# Substitutions in a nanobody designed against a DUF4325 domain-containing protein

The target was a bacterial DUF4325 domain-containing protein, possibly a single domain of it. The site comprised a helix with an acidic end and a neighbouring strand.

Target sequence: MTFFALKEFGSVLTGREYGKTIYGTLAEKLVHPAGLDFEGVESMGSSFGDEIVIPIARDQGNKIVVRNANQVITSCLMDIAEENQISIEIELRH

Starting nanobody (VHH), numbered sequentially rather than by an antibody scheme: QVQLQESGGGLVQAGGSLRLSCAASGNISSIRWIGWYRQAPGKEREFVAAILRRGILIYADSVKGRFTISRDNAKNTVYLQMNSLKPEDTAVYYCASGGLDYWGQGTQVTVSS

Modelled complex:
């Protein structure tokens, strides 16, 4: 499984258009199954998260693994999962 | 507005079990998920488990296979069954509602070695 580090795009990740731009960059390099690494990310807006999480999960059986998400980000991820019927596995930082 | 109240914390020996409860009241129709977070002294608050409105269960990897989250819709209560407890599970456990800034006051869980 390949994990993509989102900290390269900022510590506060907001905006639907920014999410679309980042997904466009990742899509060229995606190898499924893919996961997301939130190390160094302090917060994420739901619109940004929609544009990253949903298309990746749809291409791999509506499932995605995330790691190093803090409480704010896990709350956002659970909203996205409920709304879009996606299974999210959360790996905590050790 | 949503109110959350935890109960069921306490002192338990390693290998033991506890069951936490989170009773929700107020505008419950707005709740998309209910989850458990925990905070040990000197550490950041971390995700433990959640149950989504549609029934999807989410667990942190550190508690998978040991903790079980469930819901009683008639009582608007979410439960966290904690088995095979370890000293590293010692923390204040909070329930929270998803997407909303509503938290319970927390319940202490202490696991002695």

All structures and effects on binding were a prediction model's estimates, presumably reasonable but not measured.

In the starting design, binder Trp33, Tyr37, Phe47, Ala50 and Leu52 surrounded target Met78. Binder Arg32 and Arg54 faced the helix's acidic Asp79, Glu82 and Glu83, while binder Ile58, Ala60 and Asp61 lay along target Ile90 to Leu92. This was the first working design, and each mutant was made from and compared with the working design of the time.

## L52F + I58F

L52F + I58F scored far below the working design. In CDR2, Leu52 had rested on target Met78, Ala81 and Glu82, and Ile58 on target Ile90. The mutant could not be placed reliably, so its contacts were unknown. Two aromatic rings may have been too bulky here.

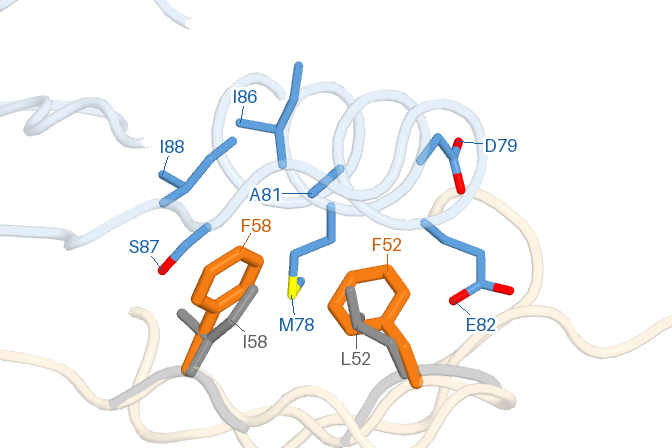
L52F + I58F near target Met78, Glu82 and Ile88, overlaid on the earlier pose, with old side chains gray, new ones orange and target residues blue. These views use one predicted model apiece and draw its polar contacts as dashes; the text goes by what most predictions agree on, which may be fewer bonds.

## R32K + W33M

The predicted effect of R32K + W33M was strongly negative. In CDR1, Arg32 had formed salt bridges with target Asp79 and Glu83, while Trp33 covered target Ser75 and Met78 and hydrogen-bonded to Asp79. No dependable complex emerged. Lysine retained the charge, whereas methionine lacked the indole's flat surface and donor, making it the likelier cause.

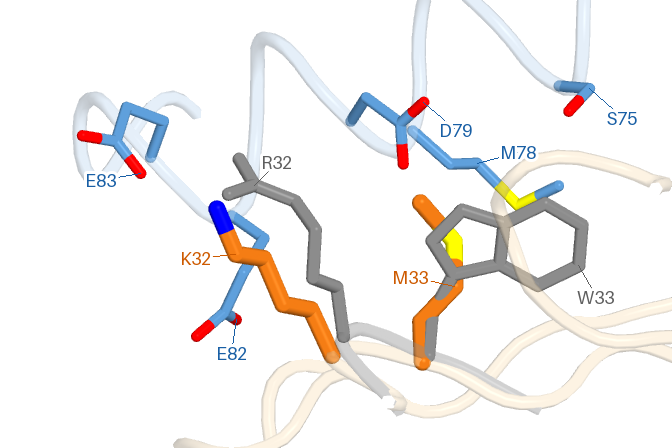
R32K + W33M near target Met78, Asp79 and Glu83, overlaid on the earlier pose.

## W33L + Y59W

W33L + Y59W was predicted to weaken binding greatly. The binding mode again became uncertain. Since Tyr59 in CDR2 had only grazed target Ile90, suspicion fell on Leu33, which could not reproduce tryptophan's hydrogen bond to target Asp79.

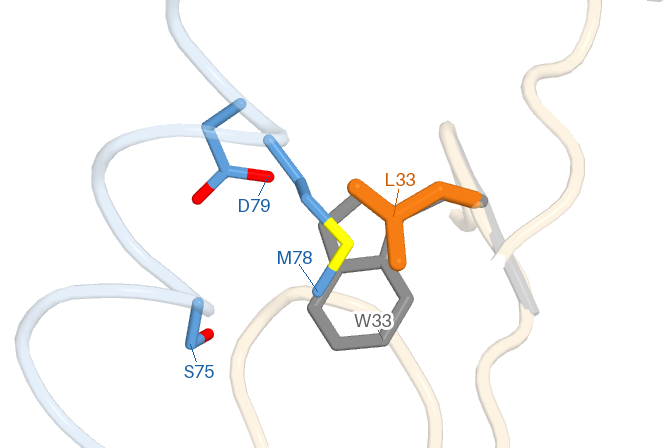
W33L near target Ser75, Met78 and Asp79, overlaid on the earlier pose.

## R54N + Y59V

R54N + Y59V scored far above the working design and replaced it. In CDR2, Asn54 gave up arginine's salt bridge to target Glu82 and its contact with Gln85, but still touched Glu82 and hydrogen-bonded to its backbone. Val59, like tyrosine, merely brushed target Ile90.

Nearby, binder Arg32 shifted its packing from Glu83 to Asp79 and Glu82, and binder Arg53 traded a backbone hydrogen bond to Glu82 for packing against it. A shorter side chain may have relieved crowding among the arginines, although the two substitutions were not separated.

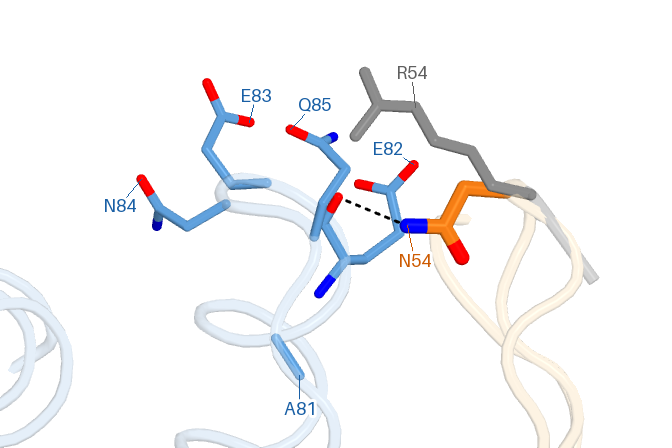
R54N beside target Glu82 and Gln85.

## V59F + L100Y

For V59F + L100Y, the predicted effect was negative. Leu100 in CDR3 had lain against target Gln71 and Ser75; tyrosine kept Gln71 but exchanged Ser75 for Val72, and binder Trp103 gained contact with Gln71. Phe59 only skimmed target Glu89 and Ile90. These small shifts did not clearly explain the decline.

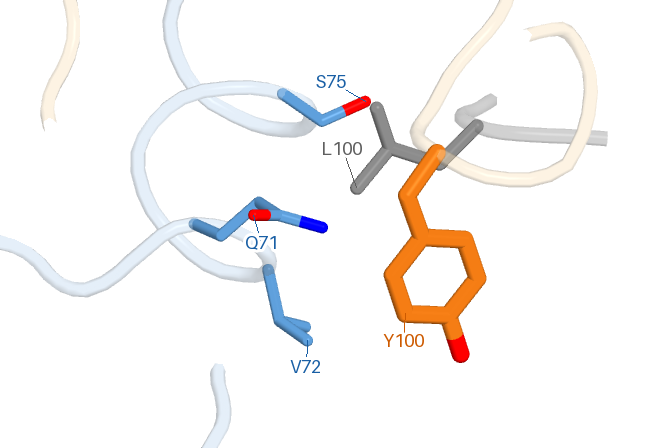
L100Y beside target Gln71, Val72 and Ser75.

## R32K + G99R

R32K + G99R was predicted to strengthen binding and became the working design. Gly99 in CDR3 had offered only a backbone hydrogen bond to target Ser75. Arg99 instead packed against target Cys76 and Asp79 and formed a salt bridge with Asp79. Lys32 touched target Asp79, Glu82 and Glu83, keeping the salt bridge to Glu83 but not the one to Glu82.

The pair plausibly spread positive charge better along the acidic helix. Lysine's acceptability here also pointed to W33M as the earlier problem.

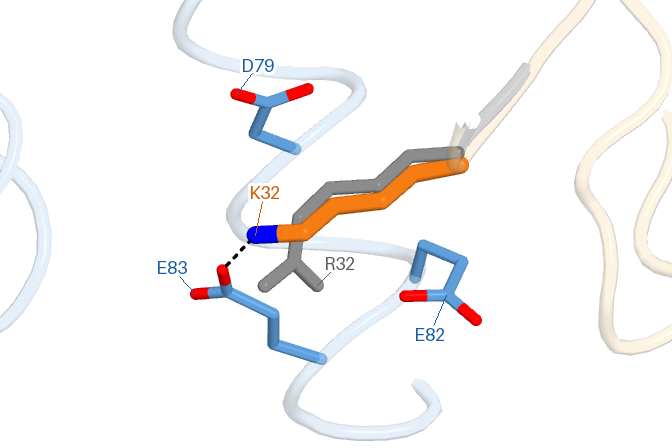
R32K beside target Asp79, Glu82 and Glu83.

## R53N + V59Y

R53N + V59Y scored above the working design and was carried forward. In CDR2, Asn53 stayed against target Glu82 without arginine's salt bridge, and the restored Tyr59 remained marginal to target Ile90. The contacts did not account for the gain, but suggested that this salt bridge was dispensable.

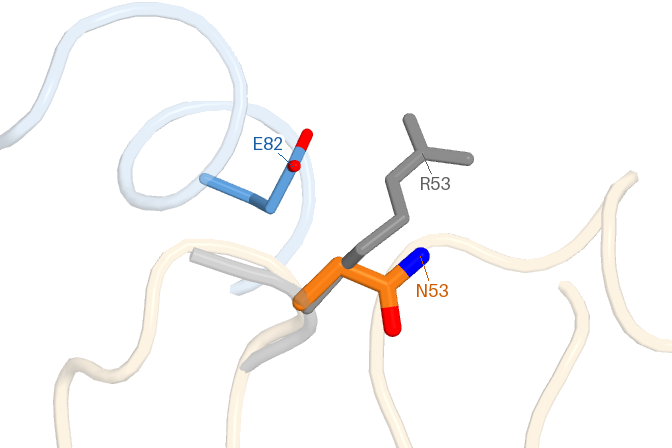
R53N beside target Glu82.

## L52K + R99L

A large negative effect was predicted for L52K + R99L. No convincing placement was found. Lys52 put a charge where leucine had met nonpolar target Met78 and Ala81, and Leu99 removed the charge paired with target Asp79. Either could have been responsible.

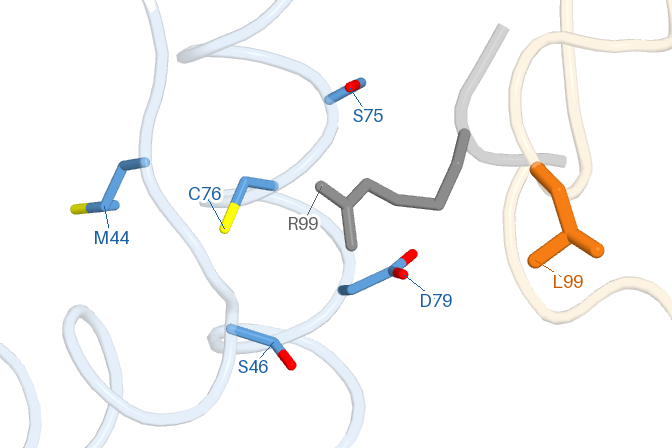
R99L near target Cys76 and Asp79, overlaid on the earlier pose.

## L52I + I58F

L52I + I58F scored far below the working design. Binder Ile58 by then touched both Ile88 and Ile90 of the target strand, and Leu52 still lay on the helix. The mutant's orientation was uncertain. Both substitutions preserved hydrophobicity, so shape probably mattered; Phe58 was shared with the first mutant but never tested alone.

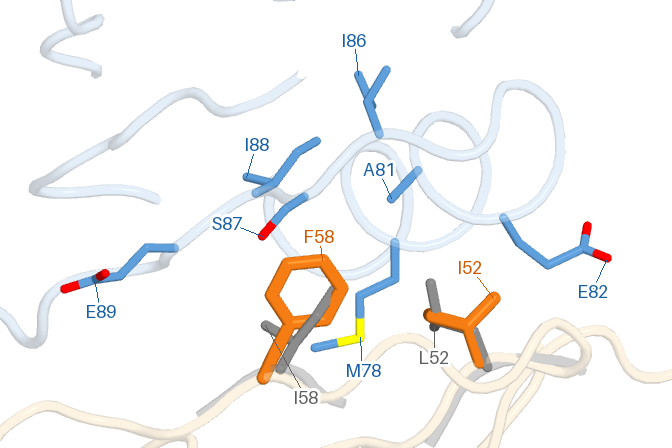
L52I + I58F beside target Met78, Ala81, Glu82 and Ile88.

## N53R + L100P

N53R + L100P scored about level with the working design, which was retained. Arg53 regained the salt bridge to target Glu82, while Pro100 kept target Gln71 but lost Ser75. Binder Trp33 moved its hydrogen bond from Asp79 to Ser75, the binder Gly98 backbone also bonded to Ser75, and binder Ile58 reached Met78. Binder Tyr37 lost its contacts with Thr74 and Met78. Gains and losses may have cancelled.

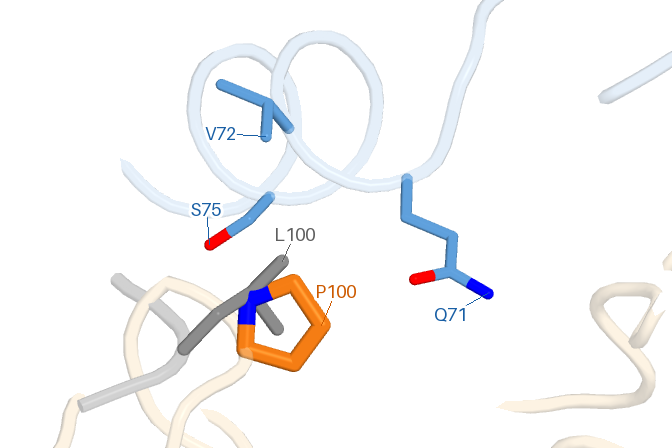
L100P beside target Gln71, Val72 and Ser75.

## I58V + R99Y

I58V + R99Y was predicted to weaken binding sharply. Neither new residue held a consistent contact, and binder Tyr37 came away from target Met78. Valine was perhaps too short to span target Ile88 and Ile90, and tyrosine could not replace the salt bridge to target Asp79.

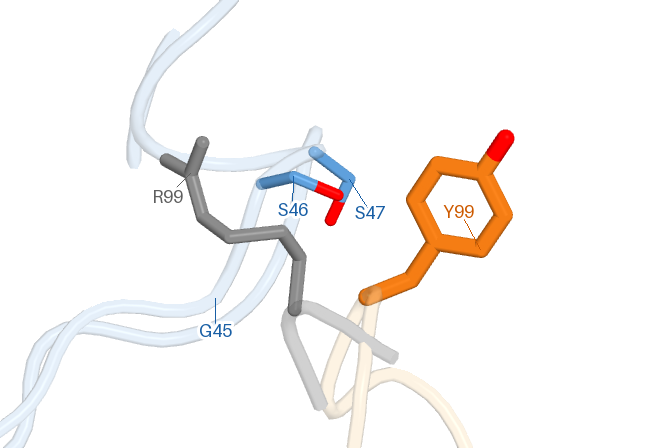
R99Y near target Gly45, Ser46 and Ser47, with the old binder overlaid on the new pose.

## K32R + R99G

The double reversion K32R + R99G scored far below the working design. Arg32 kept the salt bridge to target Glu83, but Gly99 exchanged the contacts with target Cys76 and Asp79 for a backbone hydrogen bond to Ser75. Binder Asp61 gained a hydrogen bond to target His94, while binder Tyr37 lost Met78 and Phe47 lost Thr74. This supported the value of Lys32 and Arg99 together, with Arg99 the more obvious contributor.

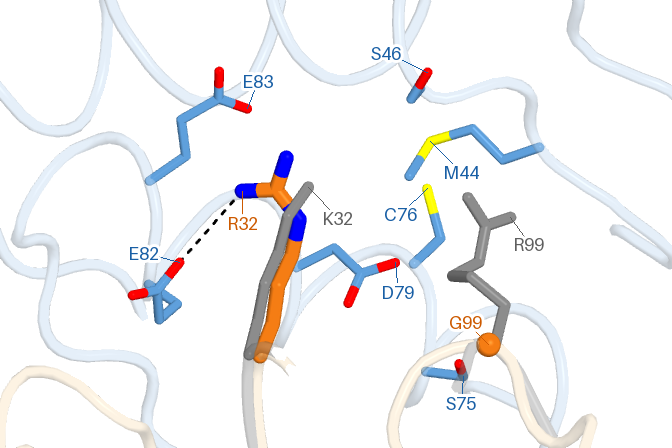
K32R + R99G beside target Ser75, Cys76, Asp79, Glu82 and Glu83.

## R99I + L100K

With R99I + L100K, the predicted effect was strongly negative. Ile99 only brushed target Val72 and Ser75, and Lys100 found no lasting partner, so moving the charge along CDR3 did not recover the bridge to target Asp79. Binder Trp103 gained Gln71, but binder Tyr37 and Ala50 left Met78, and Tyr37 lost its hydrogen bond to Thr74, suggesting a wider loosening.

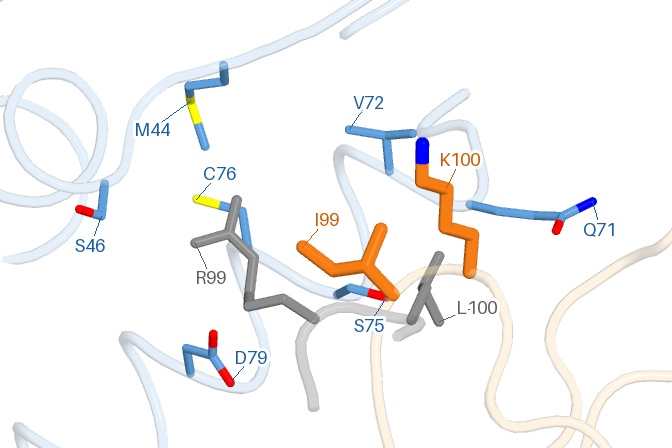
R99I + L100K beside target Gln71, Val72, Ser75 and Asp79.

## A50D + L100Y

A50D + L100Y was predicted to weaken binding severely. The model settled on no reliable arrangement. Ala50 in CDR2 had sat against target Met78, where burying a carboxylate would be costly. Tyr100 had previously accompanied a milder decline, which made Asp50 the likelier main cause.

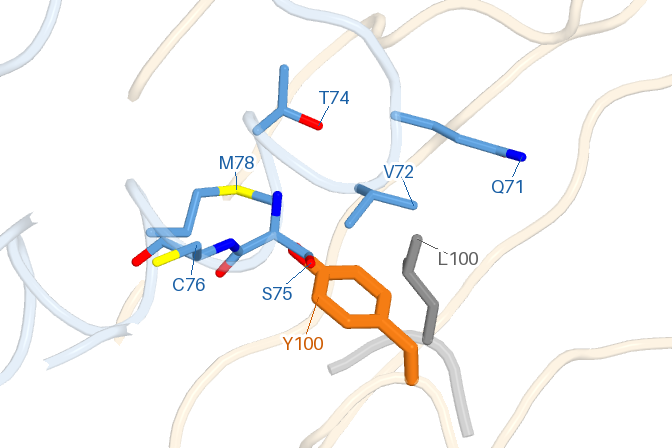
L100Y near target Gln71, Val72 and Ser75, overlaid on the earlier pose.

## L52Y + Y59A

L52Y + Y59A scored far below the working design. Its docking was too uncertain to assign contacts. Position 59 had been peripheral with tyrosine, valine or phenylalanine, so a poor fit of Tyr52 against target Met78, Ala81 and Glu82 seemed more likely, though alanine might have unsettled the nanobody itself.

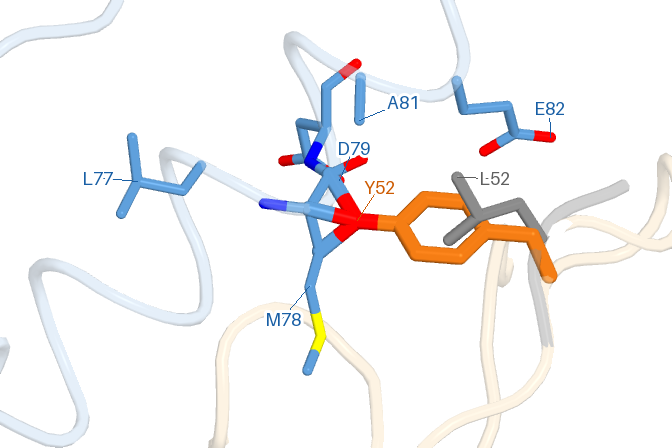
L52Y beside target Met78, Ala81 and Glu82.

## I58L + L100I

The predicted effect of I58L + L100I was large and negative. No trustworthy complex was obtained, although each substitution only moved a side-chain branch. The fit against target Ile88 and Ile90 may have been the more sensitive, since position 100 had accepted proline in a mutant with no net loss.

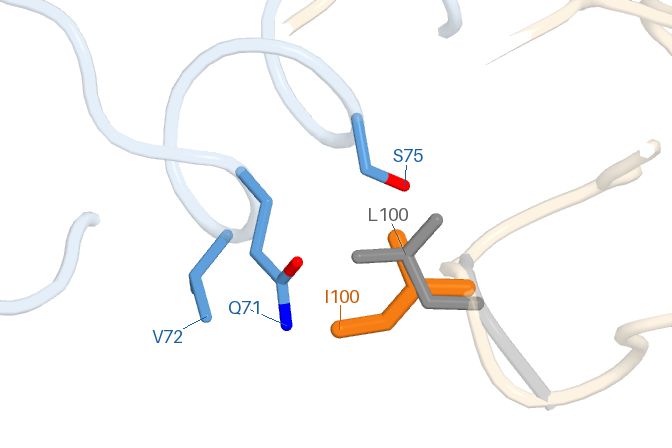
L100I beside target Gln71, Val72 and Ser75.

## R99K + L100V

R99K + L100V scored below the working design. Lys99 touched target Asp79 but lacked the salt bridge and the Cys76 contact, and Val100 no longer held target Gln71 or Ser75. Binder Gly98 gained a backbone hydrogen bond to Ser75 and binder Trp103 met Gln71. Charge alone seemed not to replace arginine's reach and guanidinium group, though the shorter valine may also have contributed.

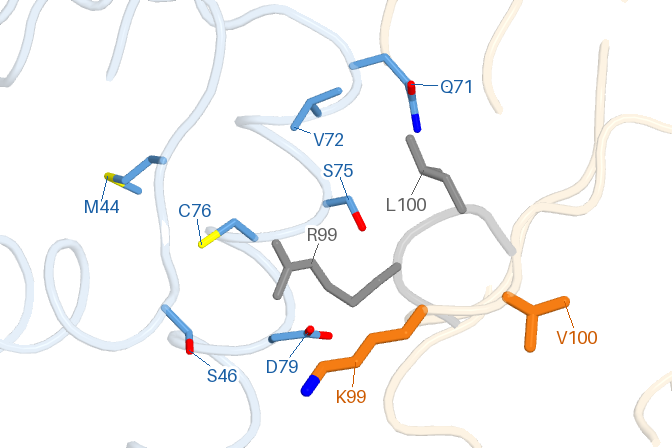
R99K + L100V beside target Gln71, Ser75, Cys76 and Asp79.

## Final design and requirements of the site

The best design was the one obtained with R53N + V59Y. It differed from the start by R32K + R53N + R54N + G99R, scored far above it and had a confidently predicted interface.

Final sequence: QVQLQESGGGLVQAGGSLRLSCAASGNISSIKWIGWYRQAPGKEREFVAAILNNGILIYADSVKGRFTISRDNAKNTVYLQMNSLKPEDTAVYYCASGRLDYWGQGTQVTVSS

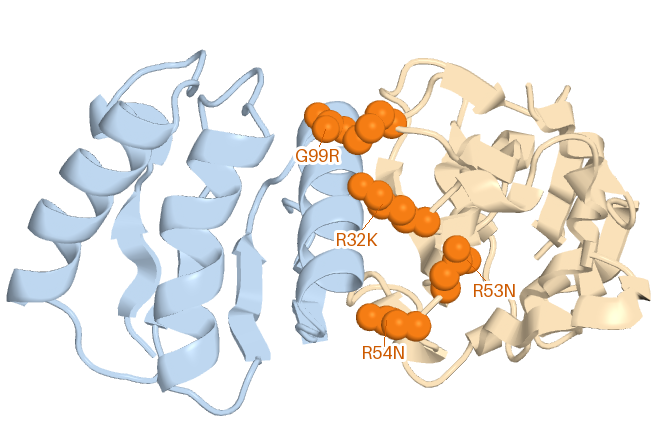
The whole final complex, with the target pale blue, the binder pale orange and side chains differing from the start as orange spheres.

Because substitutions came in pairs, preferences at single positions remained inferences. The predictions favored an uncharged, closely fitted surround for target Met78: aromatic binder Trp33, Tyr37 and Phe47, small Ala50 and aliphatic Leu52, with Trp33 and Tyr37 also hydrogen-bonding to target Asp79 and Thr74. Along the strand, they favored binder Ile58 against target Ile88 and Ile90, beside the unvaried backbone pairing of binder Asp61 with Ile90.

At the acidic end of the helix, the favored arrangement was binder Arg99 on target Asp79, Lys32 on Glu83, and neutral, polar Asn53 and Asn54 on Glu82, where salt bridges brought no evident advantage. Binder Leu100 suited target Gln71 and Ser75, with some latitude, and position 59 contributed little contact. The predictions argued against charge at binder positions 50 and 52 and against replacing Trp33, Leu52, Ile58 or Arg99, even with chemically similar residues.